Mutating a Minibinder Against a DUF3828 Domain-Containing Protein

The starting design is a helical minibinder of 68 residues that rests its third and fourth helices, with the neighbouring loops, against a DUF3828 domain-containing protein from Microseira wollei. All structures and binding effects described here come from computation, and none is a laboratory measurement.

Target sequence: MSAWFTAQFSQFTNNSTTQKNQQPPLTPKQVITGYYQSATSNPEADLSFRSDAFKNYWKQKEQGNNKEEFFKNFQKVDVYSFQTLKESSTKAKLKVWLRYLTKKNKTTCESQIMELSFDQSQGQWLIDKVSDVKYNLDCRK

Starting binder sequence: MKTKEELIKEIKEAIEARDAERAGELVKELLELKGYITEYVEAKVGFYSNPEEVLSVYYNVLKALKKS

This is the structural model for those sequences.
């Protein structure tokens, strides 16, 4: 009984040591890039990039529409530039430039402010807020 | 056929009147007049169902069109 229990505990402890071999958390820029790369291909995956605050905010704003319906009009959304406005160990604020490619092979761009916070319980940067959306019709930075 | 200046005026008037349908038709016309695509704005508007947010989209597109 105790030897079996000790072996199970050691195996559980070995799972703890995988934290030493765990890849570092994605940076704010990598999170934003992954969020938009998943936008047209895997809408479920982008939920893992969003904080609960961000999910709740957009749930109220998306009455009758969801992210899948919005992005079905596009082949691709790319982040083509970043500007870090503010960053600490727990908070990040970036200006982000996006390029949308329509299914008819036409492009348009926008910029936006993205705010992220580091979630201690998940060990990840999560997107909290998008604001200050500005249309950049000519795709100039 | 309306001019850029006439469309800008009418878009402002439609937004002030909270006439989202008319504002959207006029914004689309101005985008086409200037050679821009409409699909992005149509997708943004379809994303929101609240008229206040739809009007905000059109206002922000108008701001971008005035700069271009």
């Amino acid at each position: 009984m105790s030897a079996w229990f000790t072996a199970q505990f050691s195996q559980f402890t070995n799972n703890s040591t995988t934290q030493k071999n765990q890849q570092p958390p994605l940076t704010p820029k990598q999170v934003i890039t992954g969020y938009y790369q998943s936008a047209t291909s895997n809408p479920e995956a982008d939920l893992s990039f969003r904080s609960d605050a961000f999910k709740n905010y957009w749930k109220q704003k998306e009455q009758g529409n969801n992210k899948e319906e919005f992005f079905k009009n596009f082949q691709k959304v790319d982040v083509y530039s970043f500007q870090t406005l503010k960053e600490s160990s727990t908070k990040a604020k970036l200006k982000v430039w996006l390029r949308y490619l329509t299914k008819k092979n036409k492009t348009t761009c926008e910029s936006q402010i993205m705010e992220l916070s580091f979630d201690q319980s998940q060990g990840q940067w999560l997107i909290d807020k998008v604001s200050d959306v500005k249309y950049n019709l000519d795709c100039r930075k | 056929m309306k001019t850029k200046e006439e469309l800008i005026k009418e878009i402002k008037e439609a937004i002030e009147a909270r006439d989202a349908e008319r504002a959207g038709e006029l914004v689309k016309e101005l985008l086409e007049l200037k050679g821009y695509i409409t699909e992005y704005v149509e997708a943004k508007v379809g994303f929101y169902s609240n008229p206040e947010e739809v009007l905000s989209v059109y206002y922000n597109v108008l701001k971008a069109l005035k700069k271009s």

On the binder's third helix, Tyr40 lies against target residues Phe74, Tyr100, Thr108 and Tyr135 and hydrogen bonds to Glu110. Binder Ala43, Lys44 and Phe47 gather around target Phe70, while binder Glu39 and Lys44 form salt bridges with target Lys104 and Glu110, respectively. On the fourth helix, Asn60, Val61, Ala64 and Leu65 cover the target's Tyr135 and Leu137. Each variant is made from the best design so far, called the incumbent, and compared with it. Mutations always refer to the binder.

Relative to the starting design, F47M/Y48F is predicted to favor complex formation with the target. Phe47, at the end of the third helix, touches target Phe70 and makes a backbone hydrogen bond to Asn65. Met47 loses that bond but reaches Trp58 as well as Phe70. In the following loop, Tyr48 grazes target Trp58 and Asn65, and Phe48 just as lightly grazes Trp58 and Lys61. Flexible methionine may fit better between the target's aromatic rings, although the two mutations cannot be judged separately. This variant becomes the incumbent.

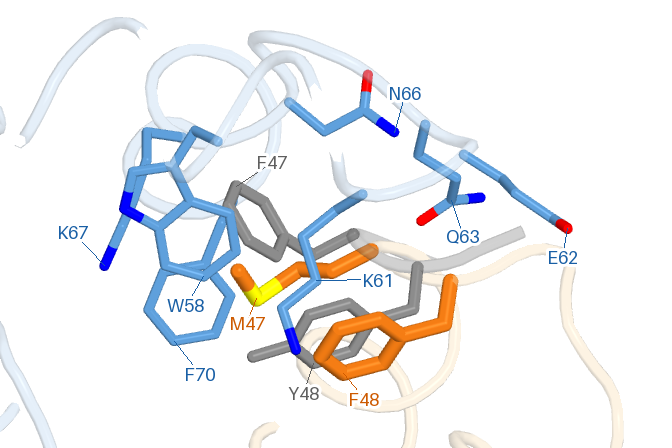
F47M/Y48F near target Trp58, Lys61 and Phe70, with old side chains in gray, new ones in orange and target residues in blue. Each close-up shows one of several predicted models, with close polar atoms joined by dashes; the text counts only contacts that most of the models share.

In the E39L/A43Q variant, the predicted interaction is greatly weakened. Both positions lie on the third helix, where Glu39 pairs with target Lys104 and Ala43 sits against Phe70, Asn73 and Phe74. The variant yields no reliable binding arrangement, so its contacts are unknown. Leucine cannot form the salt bridge, and glutamine may be too large for the space that alanine occupies. The incumbent stays.

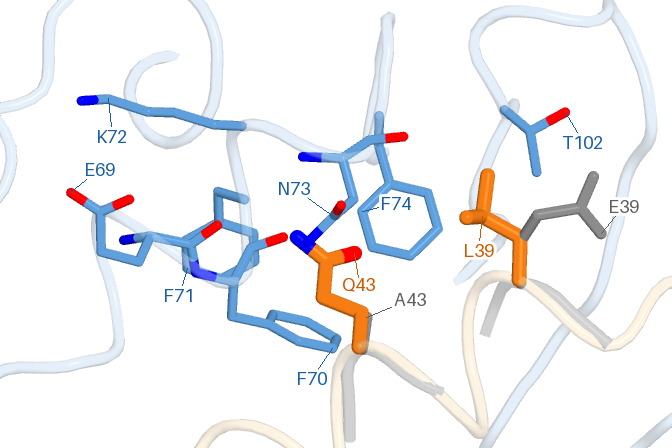
E39L/A43Q laid onto the earlier design's pose, beside target Phe70, Asn73, Phe74 and Thr102.

With K34E/I37V, the modelled interaction is reinforced. Position 34, on the second helix, has no lasting contact with the target as either lysine or glutamate. In the loop that follows, Val37 touches target Lys106 and Thr108 just as Ile37 does. Elsewhere, binder Val57 gains contact with Tyr135 and Glu39 with Lys104, Tyr40 trades Phe70 for Leu137, and Tyr36 loses a hydrogen bond to Asp138. The smaller valine may let the binder settle differently, or the added negative charge may suit this lysine-rich site. Both mutations are kept.

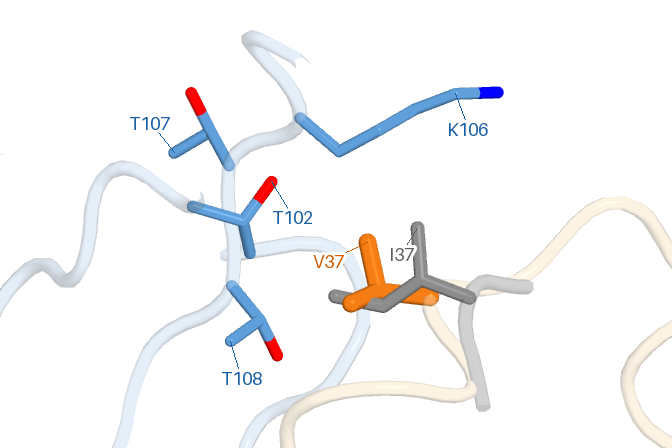
I37V beside target Lys106, Thr107 and Thr108.

Relative to the incumbent, V57Y/V61F is expected to bind far worse. The two valines lie one turn apart on the fourth helix, both against target Tyr135, and with aromatic rings in their place the model cannot position the binder with confidence. A likely reading is that Tyr135 already fills this space, leaving little room for larger neighbours. The valines remain.

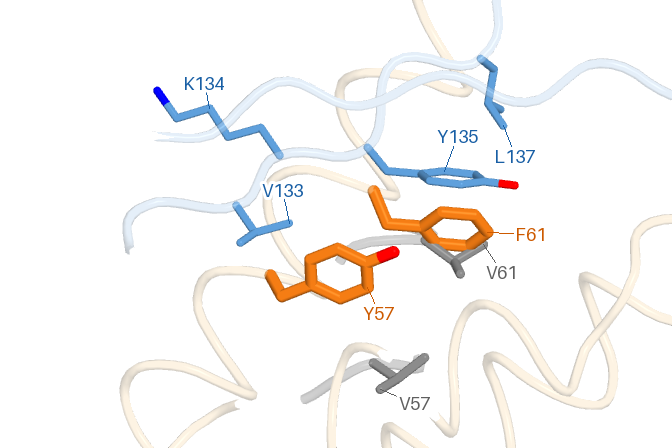
V57Y/V61F near target Val133, Tyr135 and Leu137.

Y40F is predicted to favor complex formation. Phe40 keeps the tyrosine's contacts with target Phe74, Tyr100, Thr108, Glu110, Tyr135 and Leu137, but cannot hydrogen bond to Glu110. Meanwhile binder Glu39 shifts from Lys104 to a hydrogen bond with Thr102, and Glu53 meets target Lys61. Because only a hydroxyl is removed, the lesson is unusually clear: a hydrogen bond need not be a net gain. Burying a polar group costs its interactions with water, and this largely aromatic pocket seems to prefer the plain ring. Phe40 joins the incumbent.

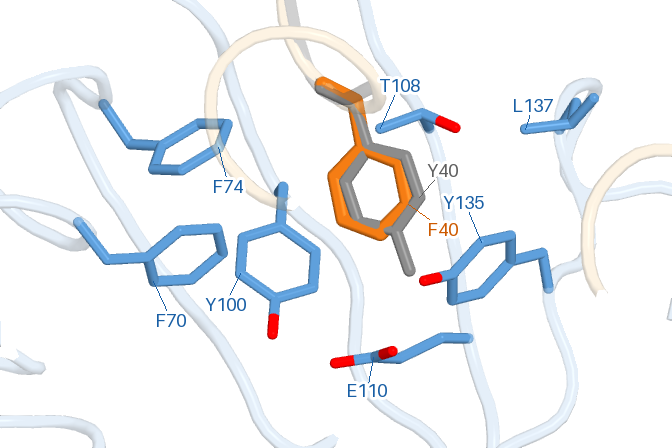
Y40F among target Phe74, Tyr100, Thr108, Glu110, Tyr135 and Leu137.

In the K44Y/S49N variant, the computed interaction is much weaker. Tyr44 still touches target Phe70 and Tyr135, but the salt bridge from Lys44 to Glu110 is gone. Loop position 49 only brushes target Gln63 as either serine or asparagine. Binder Glu39 also lets go of Thr102, and Phe40 exchanges Leu137 for Phe70. Leaving Glu110 without its positive partner is the likelier cause, though the pair does not isolate it. Neither mutation is retained.

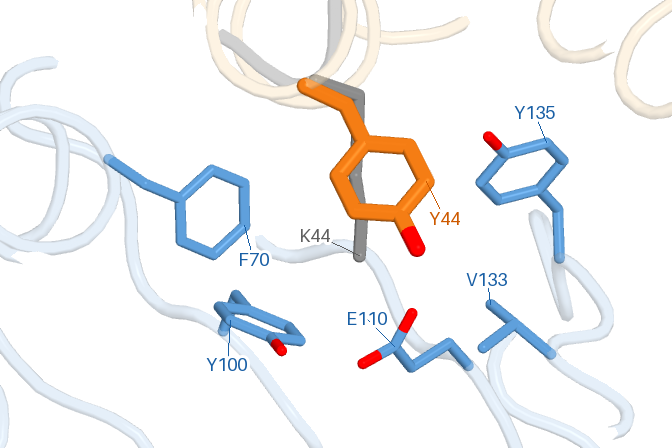
K44Y near target Phe70, Glu110 and Tyr135.

With A43D/A64D, the predicted interaction is severely undermined. Ala43 faces target Phe70, Asn73 and Phe74, and Ala64, on the fourth helix, faces Tyr135 and Leu137. No dependable complex emerges for the variant. Each aspartate would press a charge against a mostly nonpolar surface, and aspartate also supports a helix less well than alanine. The incumbent keeps both alanines.

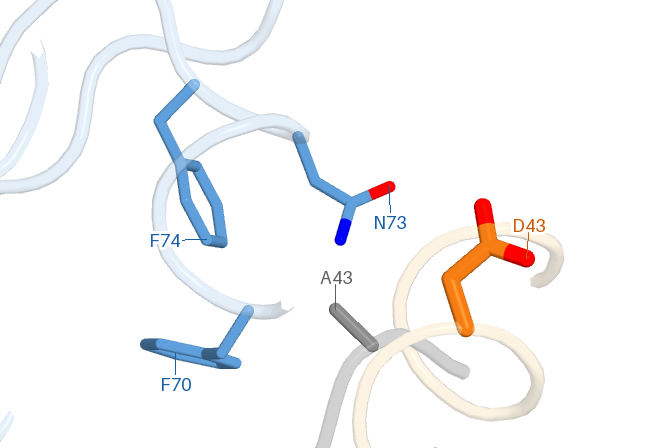
A43D laid onto the earlier design's pose, facing target Phe70, Asn73 and Phe74.

Relative to the incumbent, Y36F/A43F is predicted to bind far worse. Each new residue touches the same target residues as its predecessor: Leu137 and Asp138 for loop position 36, and Phe70, Asn73 and Phe74 for position 43. However, binder Phe40 loses Glu110 and Leu137, and Glu39 moves from Thr102 to a salt bridge with Lys104. The large ring at 43 may wedge the helix out of place. Together with the glutamine and aspartate variants, this suggests that size matters here as well as polarity, though each carries a second mutation. The variant is discarded.

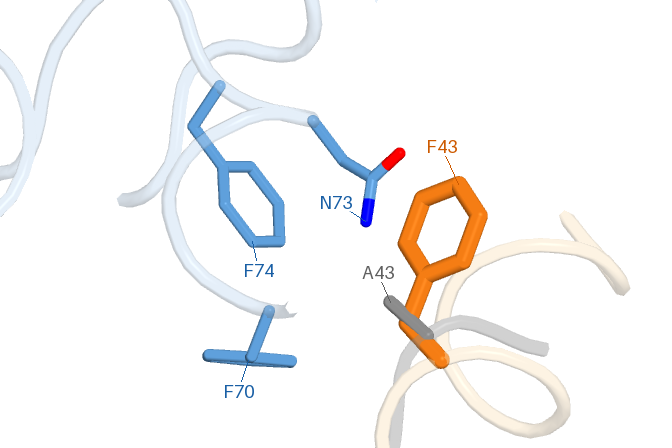
A43F beside target Phe70, Asn73 and Phe74.

V37H/G46Q appears in the model to disfavor complex formation. His37 keeps the valine's contact with target Lys106 and adds hydrogen bonds to Thr108 and the backbone of Thr107. On the third helix, Gln46 just reaches target Asn73, where glycine has no persistent contact. Binder Glu39 gains contact with Lys104, but Phe40 loses Leu137. The new hydrogen bonds may not repay the cost of shielding a polar ring from water and disturbing the nearby packing. The incumbent is unchanged.

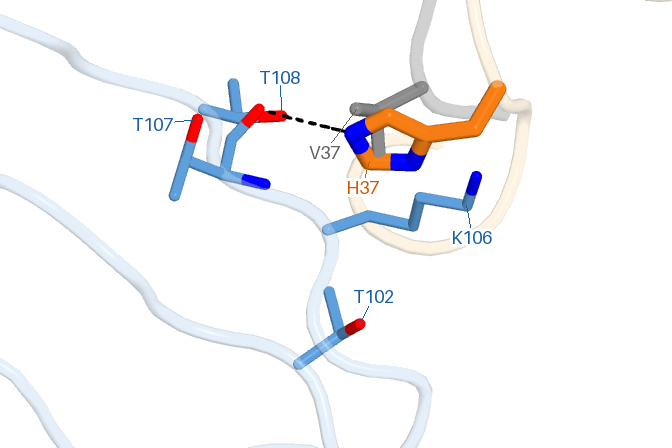
V37H next to target Lys106, Thr107 and Thr108.

In the Y36L/Y59E variant, the predicted interaction is strengthened. Leu36 keeps the tyrosine's contact with target Leu137 but not with Asp138, and binder Leu65 slips away from Leu137. Position 59, on the fourth helix, does not engage the target before or after. These contacts do not explain the gain, which could instead involve the binder's own fold or its charge. This variant becomes the incumbent.

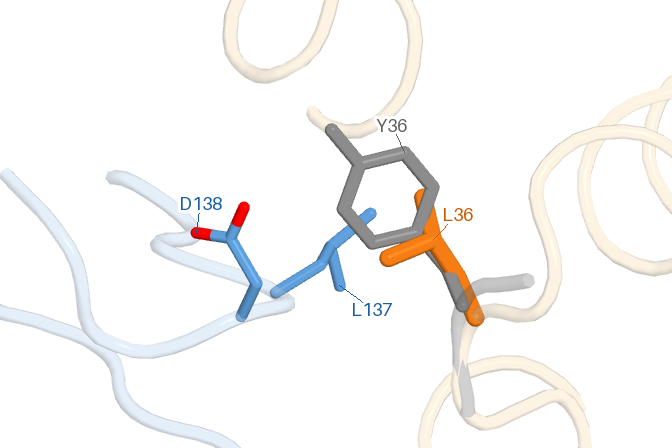
Y36L beside target Leu137 and Asp138.

With L30A/P51K, the modelled interaction is essentially undisturbed. Position 30, on the second helix, and position 51, at the start of the fourth, make no stable contact with the target in either form. Binder Glu39 picks up Lys104 and Phe40 loses touch with Glu110, with no evident net effect. The incumbent stands.

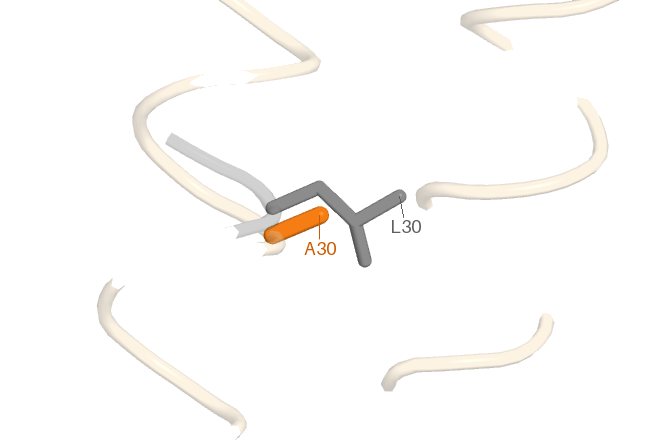
L30A, with no target residue near enough to be drawn.

Relative to the incumbent, R18K is expected to bind about the same. The mutation preserves a positive charge in a loop away from the interface, so little change is unsurprising. Binder Glu39 again picks up target Lys104, a contact that comes and goes without tracking the outcome. Arg18 stays.

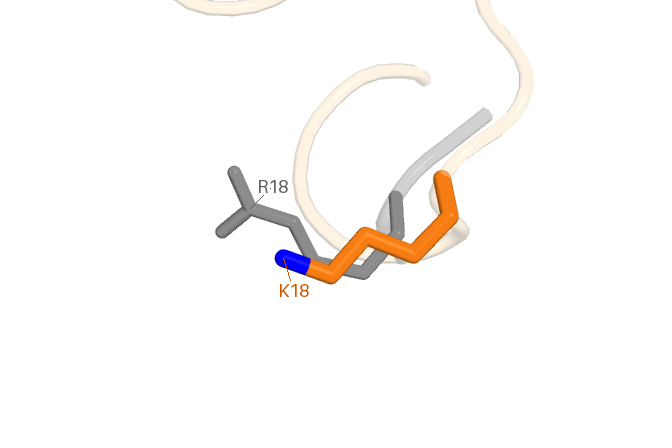
R18K, with no target residue close enough to show.

N60W/V61M is predicted to strongly disfavor complex formation. Both fourth-helix positions still touch target Tyr135, and Met61 also reaches Leu137. Binder Leu65 regains Leu137 and Phe48 meets Lys61, while Ser49 loses Gln63. The contacts alone do not account for so large a decline. As with V57Y/V61F, added bulk around Tyr135 may strain the fit even as more surface touches. The variant is set aside.

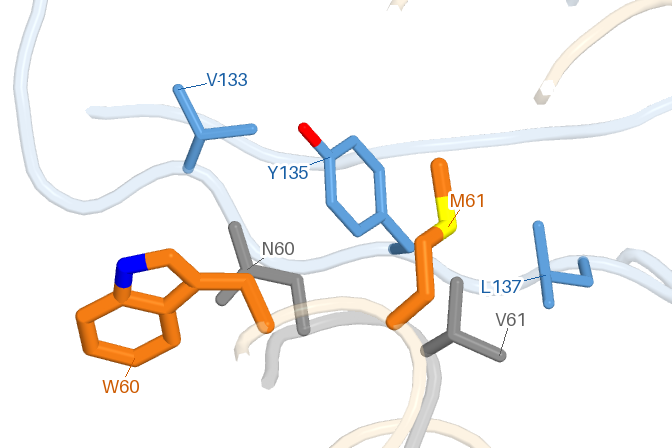
N60W/V61M near target Val133, Tyr135 and Leu137.

In the L36A variant, the computed interaction is preserved. Ala36 scarcely reaches target Leu137, against which Leu36 rests, but binder Leu65 resumes contact with that residue and Glu39 meets Lys104. Position 36 therefore seems to contribute little through its side chain, or Leu65 makes up the difference. With no clear gain, Leu36 remains.

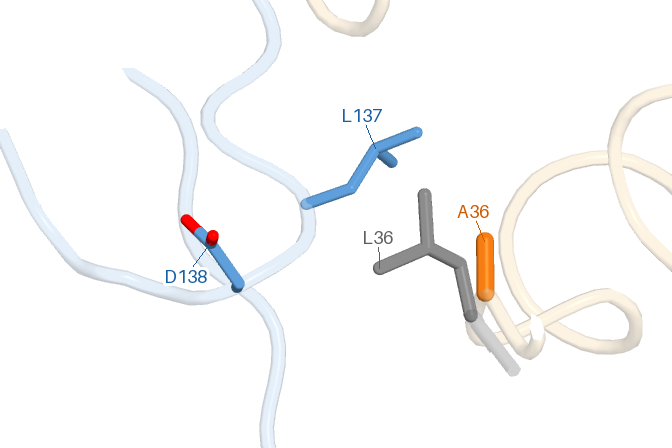
L36A beside target Leu137 and Asp138.

With E39V/N60F, the predicted interaction is badly undermined. In the incumbent, Glu39 hydrogen bonds to target Thr102 and Asn60 rests on Tyr135; the variant has no trustworthy bound structure. Valine removes a polar partner for the target, as leucine does in E39L/A43Q, and phenylalanine adds bulk beside Tyr135, as tryptophan does in N60W/V61M. Either could be responsible, and neither is adopted.

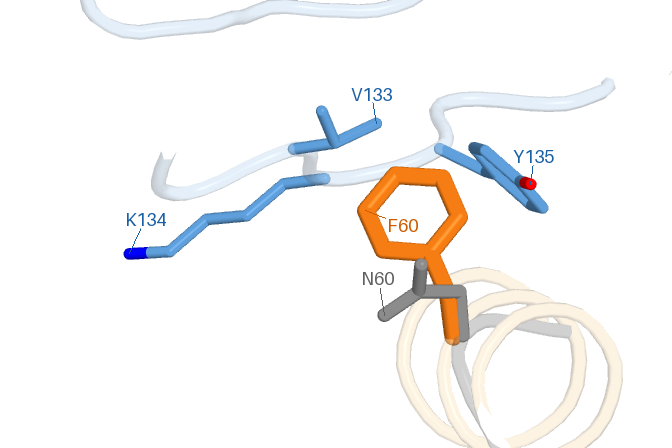
N60F laid onto the earlier design's pose, near target Val133, Lys134 and Tyr135.

Relative to the incumbent, K44A is expected to bind far worse. Ala44 loses the salt bridge to target Glu110 and only skims Phe70 and Tyr135. Binder Glu39 also loses its hydrogen bond to Thr102, and Phe40 trades Leu137 for Phe70. This single mutation shows that the model depends on Lys44. Since Tyr44 retains the aromatic contacts yet its variant also fares poorly, the charge is probably a large part of what lysine supplies. Lys44 is retained.

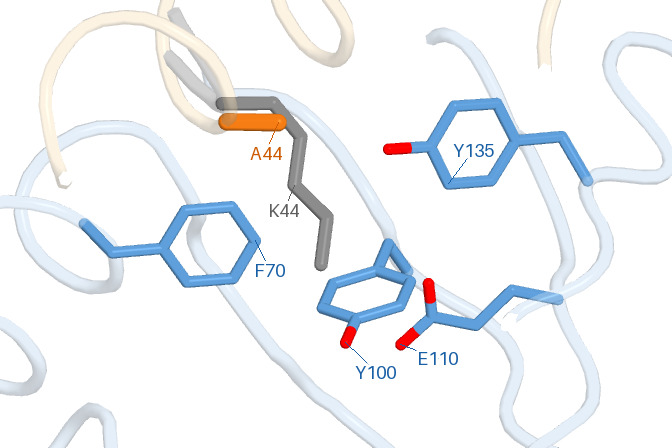
K44A near target Phe70, Tyr100, Glu110 and Tyr135.

The best design overall carries K34E/Y36L/I37V/Y40F/F47M/Y48F/Y59E. It is predicted to bind far better than the starting design, and its interface is modelled with confidence.

Final binder sequence: MKTKEELIKEIKEAIEARDAERAGELVKELLELEGLVTEFVEAKVGMFSNPEEVLSVYENVLKALKKS

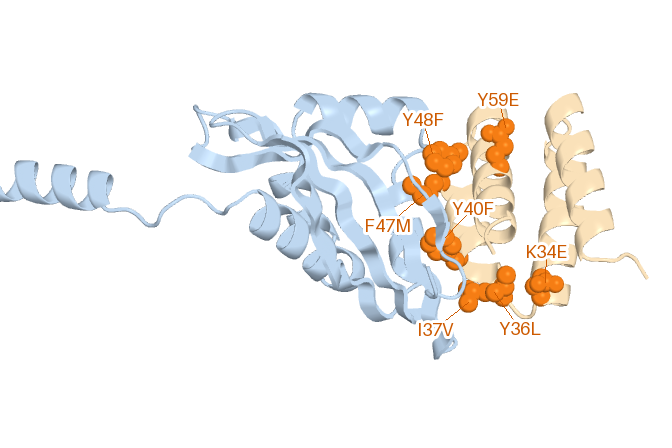
The whole final complex, with the target in pale blue, the binder in pale orange and side chains that differ from the start as orange spheres.

For this target, the predictions favor a binder anchored by two residues on its third helix: a phenylalanine at 40 in the pocket around target Phe74, Tyr100 and Tyr135, and a lysine at 44 paired with target Glu110. These preferences rest on single mutations. Paired mutations suggest, less firmly, a small alanine at 43 against target Phe70 and Phe74, a polar glutamate at 39 near Thr102 and Lys104, a compact valine at 37, and methionine and phenylalanine at 47 and 48 toward Trp58. On the fourth helix, they favor the modest side chains of Val57, Asn60, Val61 and Ala64 over the target's Tyr135 and Leu137, while position 36 accepts either leucine or alanine. The changes to avoid are removing the charge at 44, making 39 nonpolar, enlarging 43, crowding target Tyr135, and burying charged or polar groups where the surface is mostly nonpolar, even when they offer a hydrogen bond.